The site on thioredoxin from Natronomonas posed a mixed chemical problem: it consisted largely of loops, where aromatic and aliphatic side chains lay among charged residues and backbone groups available for hydrogen bonding. A nanobody had to cover the nonpolar surface while accommodating these polar neighbors.

Target sequence: MSVTLKDFYADWCGPCKTQDPILEELAEDYPDVEFDKVDVDSEQDVANEYQVRSLPTLIVENDQGVVERFVGVTQRDDLETALGDAGA

Starting nanobody: QVQLQESGGGLVQAGGSLRLSCKASGIIVSLHIMTWYRQAPGKERELVALIYSDGKIFTVDSVKGRFTISRDNVQNTVYLEMNNLKPEDTAVYYCNALDFAKKRQYWGQGTQVTVSS

Predicted complex (target, then binder):
């Protein structure tokens, strides 16, 4: 089961800067999870596909689809629960 | 034209309290991510607390339990209630609104908070 955490962000998004260190620390403990940063300005088609309407938006998904969507700065504990649900 | 006006800053003794206000015009605070930042002399501007359009809040660890962000949708105003103030809280506090649709930010001019020991 392939697990991905997509991090939708933009350079003009102050709260995204607060999310970044949380994700960096999380990634150290989940080497098998793909942490995919999606710049909504350069990858508008992906942002539209996932219907991103606020930032940051974090999406945990696996081979079967989206497992969880978080809008806003999201703490490690909530992300770990979603990663476990996705099979990480 | 968007304007954010901070008020409520001042000089306070350590352990004291202040309530900052950010009165907005040209935007509706309940439709934006509203954020308080602060900048101490010689330091980078840092996020302190924010409130999302749905009312969800985030507060950085250094002020968690002491600072509370809130808003009044009727007055179109965002607040930062600061309790148990410490000298390290001394900074200019800025109100910020994030407009996702227009991909831009709006800043107030800031209000000075000075906490003496």
């Amino acid at each position: 089961m392939s697990v991905t955490l997509k991090d939708f962000y933009a350079d003009w998004c102050g709260p995204c800067k607060t999310q970044d260190p949380i994700l960096e620390e999380l990634a150290e403990d989940y080497p098998d999870v793909e942490f995919d940063k999606v710049d909504v300005d350069s990858e508008q088609d992906v942002a539209n596909e996932y219907q991103v309407r606020s930032l940051p938006t974090l999406i945990v998904e696996n081979d079967q689809g989206v497992v969880e969507r978080f809008v806003g700065v999201t703490q490690r504990d909530d992300l770990e629960t979603a990663l476990g649900d996705a099979g990480a | 034209q968007v304007q954010l006006q901070e008020s409520g800053g001042g000089l306070v003794q350590a352990g004291g309290s202040l309530r900052l206000s950010c009165k907005a015009s040209g935007i509706i605070v309940s439709l934006h991510i509203m954020t308080w930042y602060r900048q101490a002399p010689g330091k980078e501007r840092e996020l302190v607390a924010l409130i999302y359009s749905d009312g969800k809040i985030f507060t950085v660890d250094s002020v968690k339990g002491r600072f509370t962000i809130s808003r009044d949708n009727v007055q179109n105003t965002v607040y930062l209630e600061m309790n148990n103030l410490k000298p390290e809280d001394t900074a200019v506090y800025y109100c910020n609104a994030l407009d996702f649709a227009k991909k831009r930010q709006y800043w107030g001019q800031g209000t000075q908070v000075t906490v003496s020991s």

None of these nanobodies was made or assayed, and all structures and binding effects were computed. Numbering runs sequentially along each chain, without an antibody scheme.

Initially, the binder's CDR3 loop lay against target W12, C13, D41 and V52 to L55, while CDR2 met target P15, T18 and V71 to V73. Each design was built from and compared with the reference, the best design up to that point, beginning with the starting nanobody.

## Design 1: positions 58 and 100

Mutating F to M at position 58 and F to L at position 100 decreased predicted affinity. In the reference, F58 in CDR2 covered target T18 and V73, and F100 in CDR3 rested against target W12 and V52 to L55. The variant could not be placed reliably. Both replacements were hydrophobic, so losing the flat shape of either ring may have mattered.

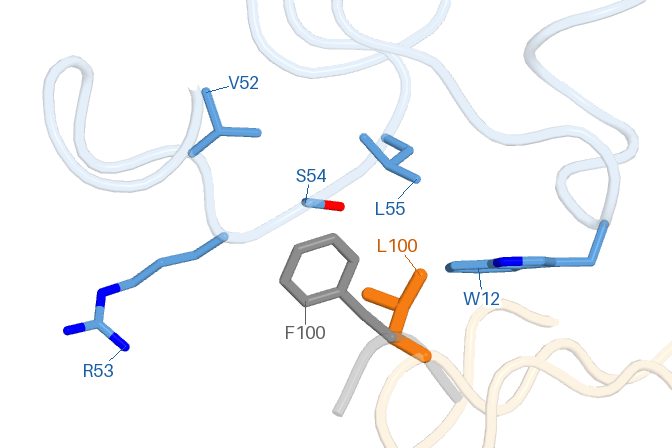
F to L at position 100 beside target W12 and V52 to L55, with the old side chain gray, the new one orange and target residues blue. Only one of the repeated predictions is pictured each time, with dashes for its possible hydrogen bonds; only those that persist from model to model count as bonds in the text.

## Design 2: positions 50 and 104

With L to H at position 50 and R to P at position 104, the nanobody greatly underperformed in silico. Binder L50 in CDR2 had contacted target P15, whereas R104 in CDR3 only grazed target W12. No dependable binding geometry emerged. A polar imidazole might suit the proline surface poorly, or the new proline might have distorted CDR3.

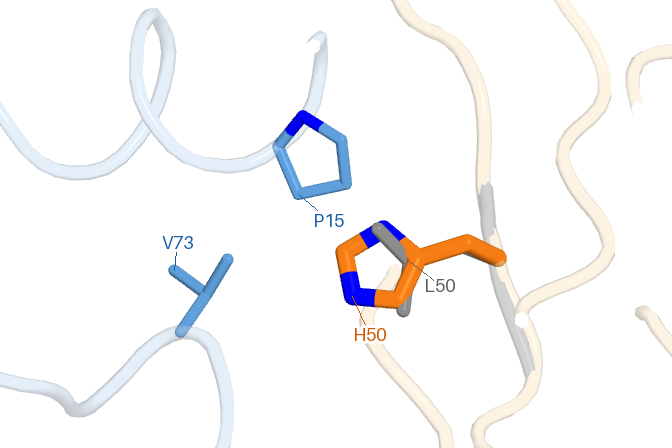
L to H at position 50, overlaid on the reference pose, with target P15 and V73.

## Design 3: position 100

The single mutation F to W at position 100 was computed to be strongly unfavorable. The new contacts were uncertain, but the larger indole may not have fitted where the phenyl ring had sat, between target W12 and V52 to L55. Aromaticity alone appeared insufficient.

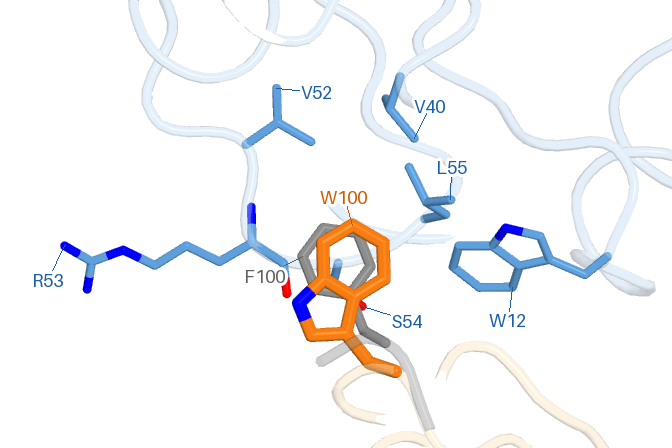
F to W at position 100 with target W12, V40 and V52 to L55.

## Design 4: positions 56 and 98

Predicted affinity fell sharply after K to V at position 56 and L to Y at position 98. Binder K56 in CDR2 had hydrogen-bonded to the backbone of target V71, and L98 in CDR3 had lain against target W12 and C13. Valine has no side-chain donor, and tyrosine may have been too bulky, although the uncertain complex could confirm neither explanation.

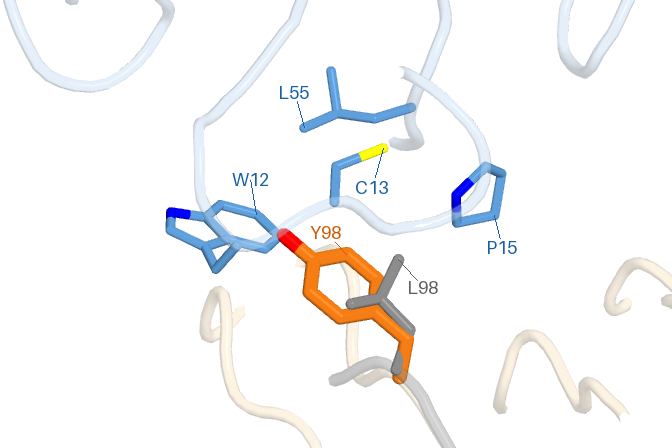
L to Y at position 98, overlaid on the reference pose, with target W12, C13, P15 and L55.

## Design 5: positions 100 and 103

Combining F to G at position 100 with K to Y at position 103 was predicted to impair binding severely. Glycine removed the ring that had faced target W12 and V52 to L55. Tyrosine removed the charge of binder K103, a CDR3 residue that had leaned on target W12 and formed a salt bridge with target D41. Either loss could have contributed, and the variant's orientation was unresolved.

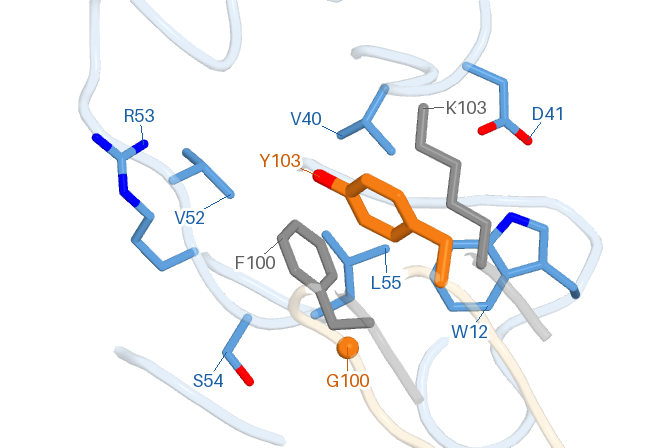
K to Y at position 103 and F to G at position 100 with target W12, D41 and V52 to L55.

## Design 6: position 103

On its own, K to M at position 103 greatly decreased predicted affinity. Methionine resembles the long hydrocarbon stem of lysine, which had contacted target W12, but cannot form an ion pair with target D41. Although the new interface was poorly defined, this comparison suggested that the positive charge mattered.

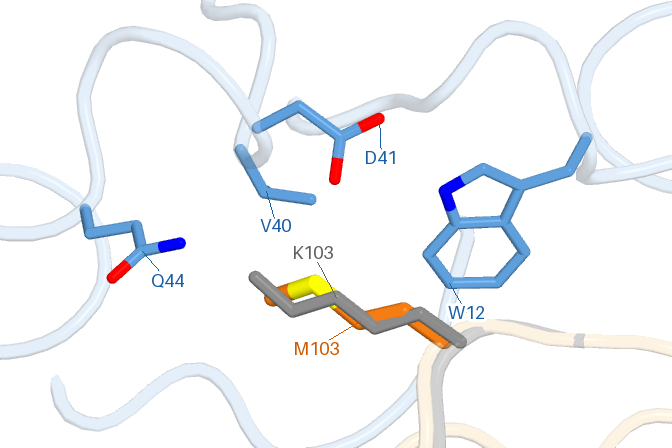
K to M at position 103 with target W12, V40, D41 and Q44.

## Design 7: positions 98 and 99

The adjacent mutations L to N at position 98 and D to N at position 99 were computed to be highly unfavorable. Binder L98 had covered target W12 and C13, while D99 only skimmed W12. No trustworthy complex was obtained. A polar amide plausibly matched that nonpolar patch poorly, though neutralizing D99 might also have altered the loop.

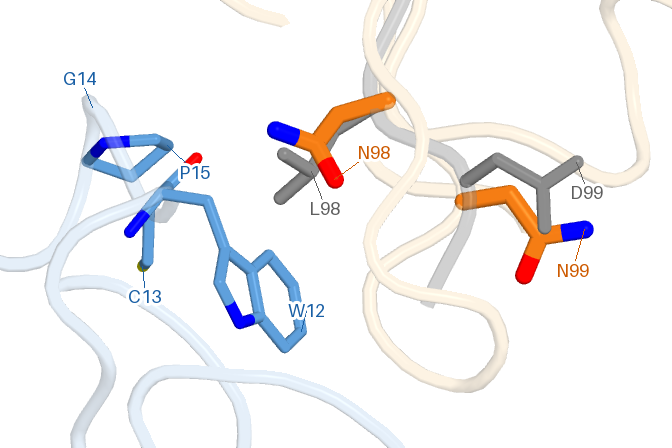
L to N at position 98 and D to N at position 99, overlaid on the reference pose, with target W12 to P15.

## Design 8: positions 33 and 105

A design carrying I to P at position 33 and Q to E at position 105 outperformed the reference in silico and replaced it. Position 33 in CDR1 stayed peripheral, with proline brushing only target S54. The backbone hydrogen-bond partner of CDR3 residue 105 changed from target W12 to G14. Binder Y52 in CDR2 likewise switched from the backbone of target V73 to that of L55, and gained contact with target V71. These shifts suggested a modest reseating, attributable to neither mutation individually.

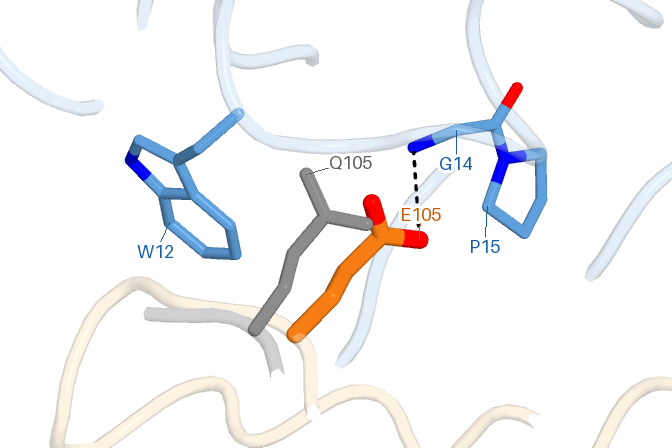
Q to E at position 105 with target W12, G14 and P15.

## Design 9: position 52

Changing Y to L at position 52 was predicted to impair binding substantially. Leucine stayed against target V71 and G72 but lost both the packing and the backbone hydrogen bond with target L55. The contacts alone did not establish whether those losses or the shape of leucine caused so large a decrease.

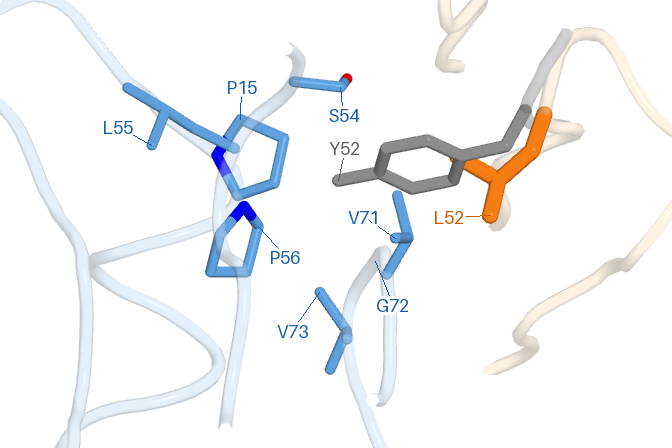
Y to L at position 52 with target L55, V71, G72 and V73.

## Design 10: positions 52 and 100

Together, Y to F at position 52 and F to E at position 100 produced a large decrease in predicted affinity. The first removed the hydroxyl of a residue that had hydrogen-bonded to target L55, and the second put a carboxylate in place of a well-packed ring. Burying that charge could be costly even near target R53, but the model was too uncertain to show it.

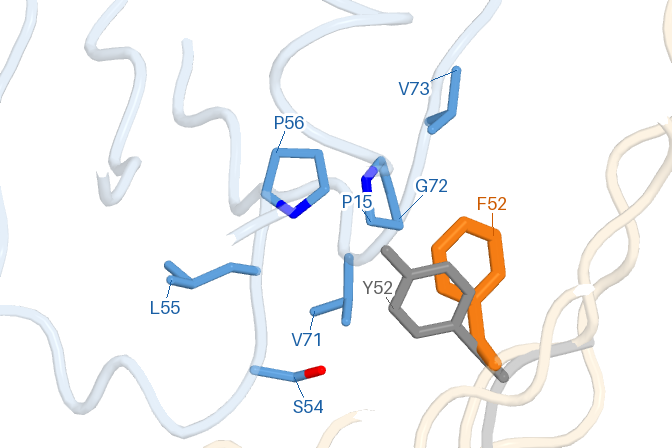
Y to F at position 52, overlaid on the reference pose, with target L55, V71, G72 and V73.

## Design 11: position 100

The nanobody with F to P at position 100 underperformed by a wide margin in silico. Proline made only glancing contact with target W12, R53 and S54, and no longer reached target V52 or L55. Binder Y52 regained its hydrogen bond to the backbone of target V73 but lost its packing against V71. The small ring probably left much of the phenylalanine site unfilled.

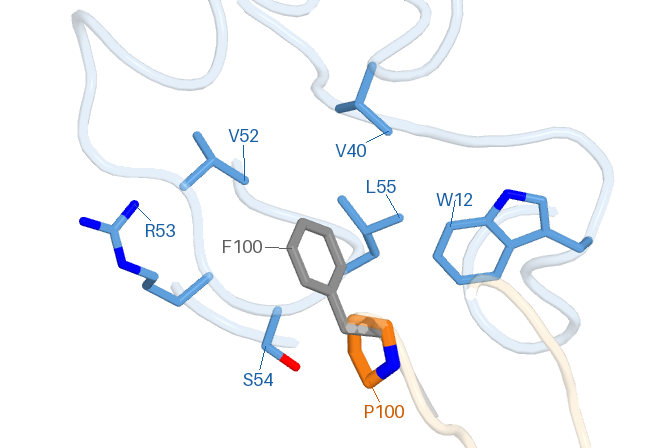
F to P at position 100 with target W12, V40 and V52 to L55.

## Design 12: positions 58 and 104

Pairing F to V at position 58 with R to S at position 104 was computed to be very unfavorable. Binder F58 had spanned target T18, V73 and Q75, whereas valine scarcely reached the latter two. Residue 104 was marginal to target W12 before and after, making lost packing at position 58 the likelier, though unisolated, cause.

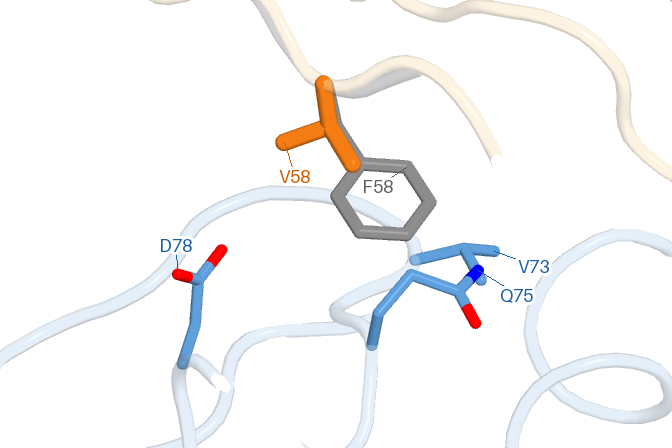
F to V at position 58, with the reference binder overlaid on the new pose, near target V73, Q75 and D78.

## Design 13: position 52

Predicted affinity increased with Y to V at position 52, and this design became the reference. Valine gave up the hydrogen bond to target L55 and only lightly met target V71 and G72, while binder L98 gained contact with target P15. The hydrogen bond thus appeared dispensable. A compact residue may have let the interface settle, but the contacts did not explain why valine and leucine differed so much.

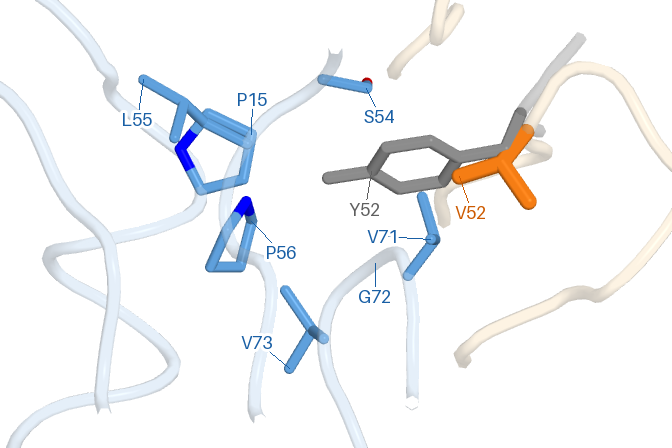
Y to V at position 52 with target P15, L55, V71 and G72.

## Design 14: position 103

Mutating K to V at position 103 was predicted to impair binding greatly. The variant had no well-defined placement. Valine lacked both the reach of lysine along target W12 and its charge for target D41, and, as with methionine, the missing salt bridge was a plausible cause.

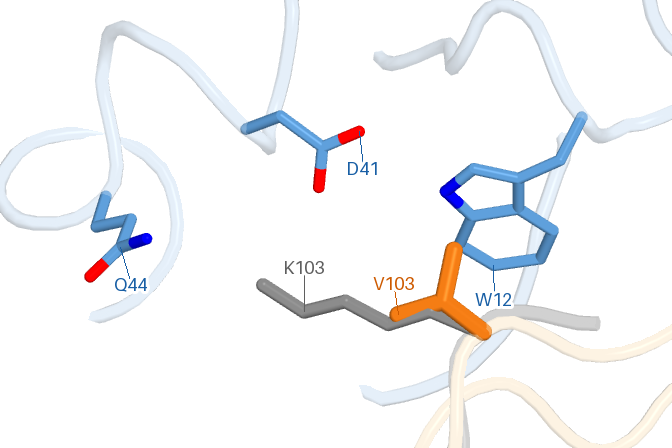
K to V at position 103, overlaid on the reference pose, with target W12, D41 and Q44.

## Design 15: positions 58 and 103

With F to W at position 58 and K to L at position 103, the design underperformed heavily in silico. In the reference, binder F58 covered target T18, I22, V73 and Q75. The new contacts could not be assigned. Tryptophan might have crowded that patch, but losing the charge opposite target D41 could have been sufficient.

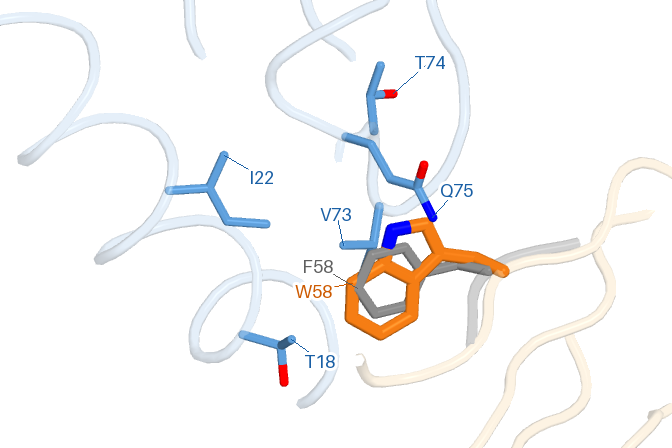
F to W at position 58, overlaid on the reference pose, with target T18, I22, V73 and Q75.

## Design 16: positions 99 and 100

The combination of D to L at position 99 and F to Y at position 100 steeply decreased predicted affinity. Binder D99 had hardly met target W12, while F100 lay along target V52 to L55. The resulting arrangement was uncertain. The added hydroxyl may have lacked room or a partner, or the aspartate may have supported the shape of CDR3.

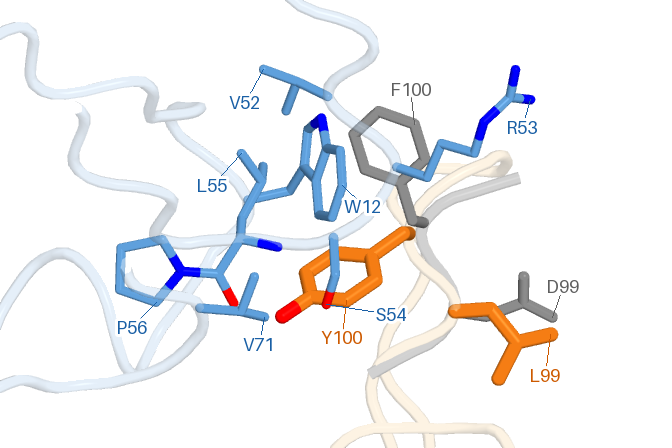
F to Y at position 100 and D to L at position 99, overlaid on the reference pose, with target W12, V52 to P56 and V71.

## Design 17: positions 56 and 103

Introducing K to Y at position 56 and K to I at position 103 was computed to be strongly unfavorable. Binder K56 had hydrogen-bonded to target T74 and the backbone of V71, and K103 had paired with target D41. No reliable interface was modelled, possibly because polar anchors in both CDR2 and CDR3 had been replaced.

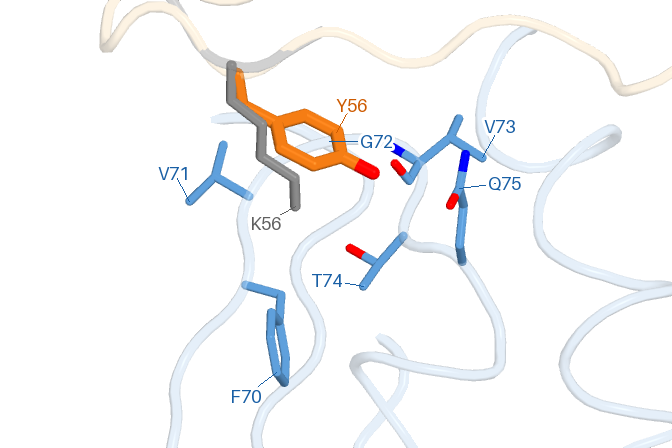
K to Y at position 56, overlaid on the reference pose, with target F70 to Q75.

## Design 18: positions 33 and 50

The mutations P to L at position 33 and L to M at position 50 were predicted to improve binding, and both entered the reference. Binder L50 had rested on target V73, and methionine extended that contact to G72. Leucine at position 33 added faint contacts with target P15 and G72 to those with S54 and L55. Fuller nonpolar coverage may have helped, although the two contributions were not separated.

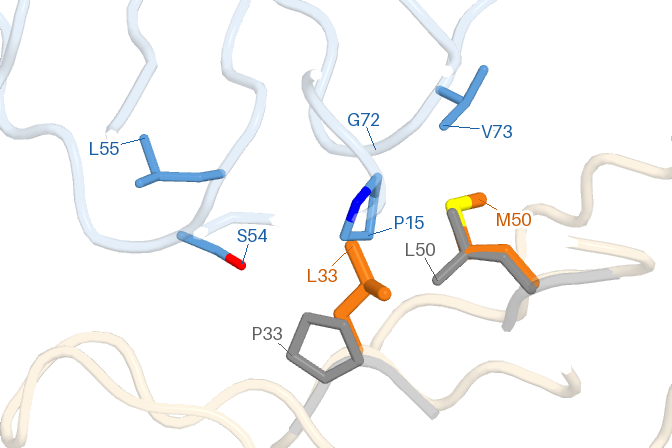
L to M at position 50 and P to L at position 33 with target P15, S54, L55, G72 and V73.

## Design 19: position 58

After F to I at position 58, predicted affinity decreased. Isoleucine retained target V73 but lost T18 and I22. Binder L47 also lost its packing against target P15, and binder K56 its hydrogen bond to target T74. New contacts from binder M50 to target P15 and binder F100 to target W12 apparently did not compensate for the ring's broader reach.

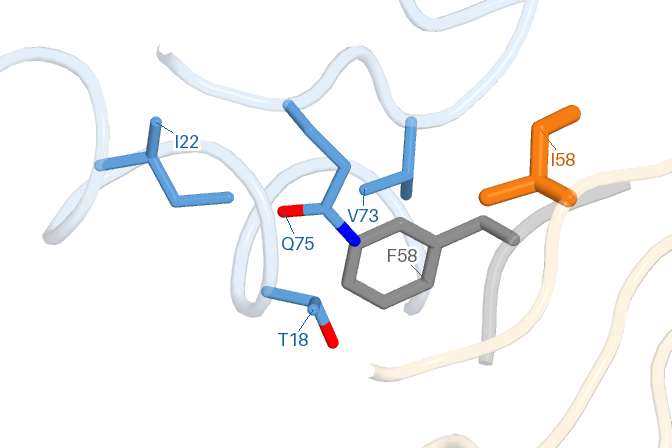
F to I at position 58 with target T18, I22, V73 and Q75.

## Final design and preferences of the site

Design 18 was the best overall and far outperformed the starting nanobody in silico. It carried I to L at position 33, L to M at position 50, Y to V at position 52 and Q to E at position 105.

Final nanobody: QVQLQESGGGLVQAGGSLRLSCKASGIIVSLHLMTWYRQAPGKERELVAMIVSDGKIFTVDSVKGRFTISRDNVQNTVYLEMNNLKPEDTAVYYCNALDFAKKREYWGQGTQVTVSS

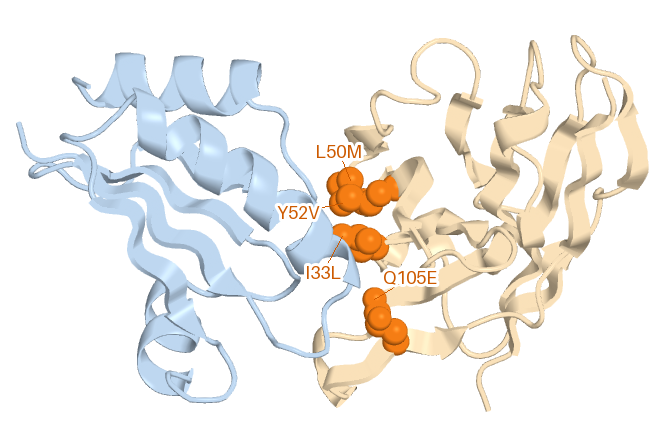
The final complex, with the target pale blue, the binder pale orange and side chains that differ from the start as orange spheres.

The final interface was modelled with confidence. In CDR3, the predictions favored phenylalanine at position 100 against target V52 to L55, and lysine at position 103 along target W12 and paired with D41. Single mutations supported both preferences. Nonpolar binder L98 covered target W12, C13 and P15, and binder E105 hydrogen-bonded to the backbone of target G14, although these positions were only mutated alongside others.

In CDR2, the predictions favored a compact valine at position 52 and phenylalanine at position 58 across target T18, I22 and V73. Evidence from paired mutations also supported a flexible methionine at position 50 over target G72 and V73, and lysine at position 56 as a hydrogen-bond partner for target V71 and T74. From the framework, L47 contacted target P15 and T18, and K64 hydrogen-bonded to target Q75.

The predictions disfavored uncharged residues at position 103, leucine at position 52, and every tested replacement of F58 or F100, including other aromatics. Tyrosine and asparagine at position 98 were also suspect. Overall, they favored keeping the two phenyl rings and the salt bridge intact while adjusting the residues around them.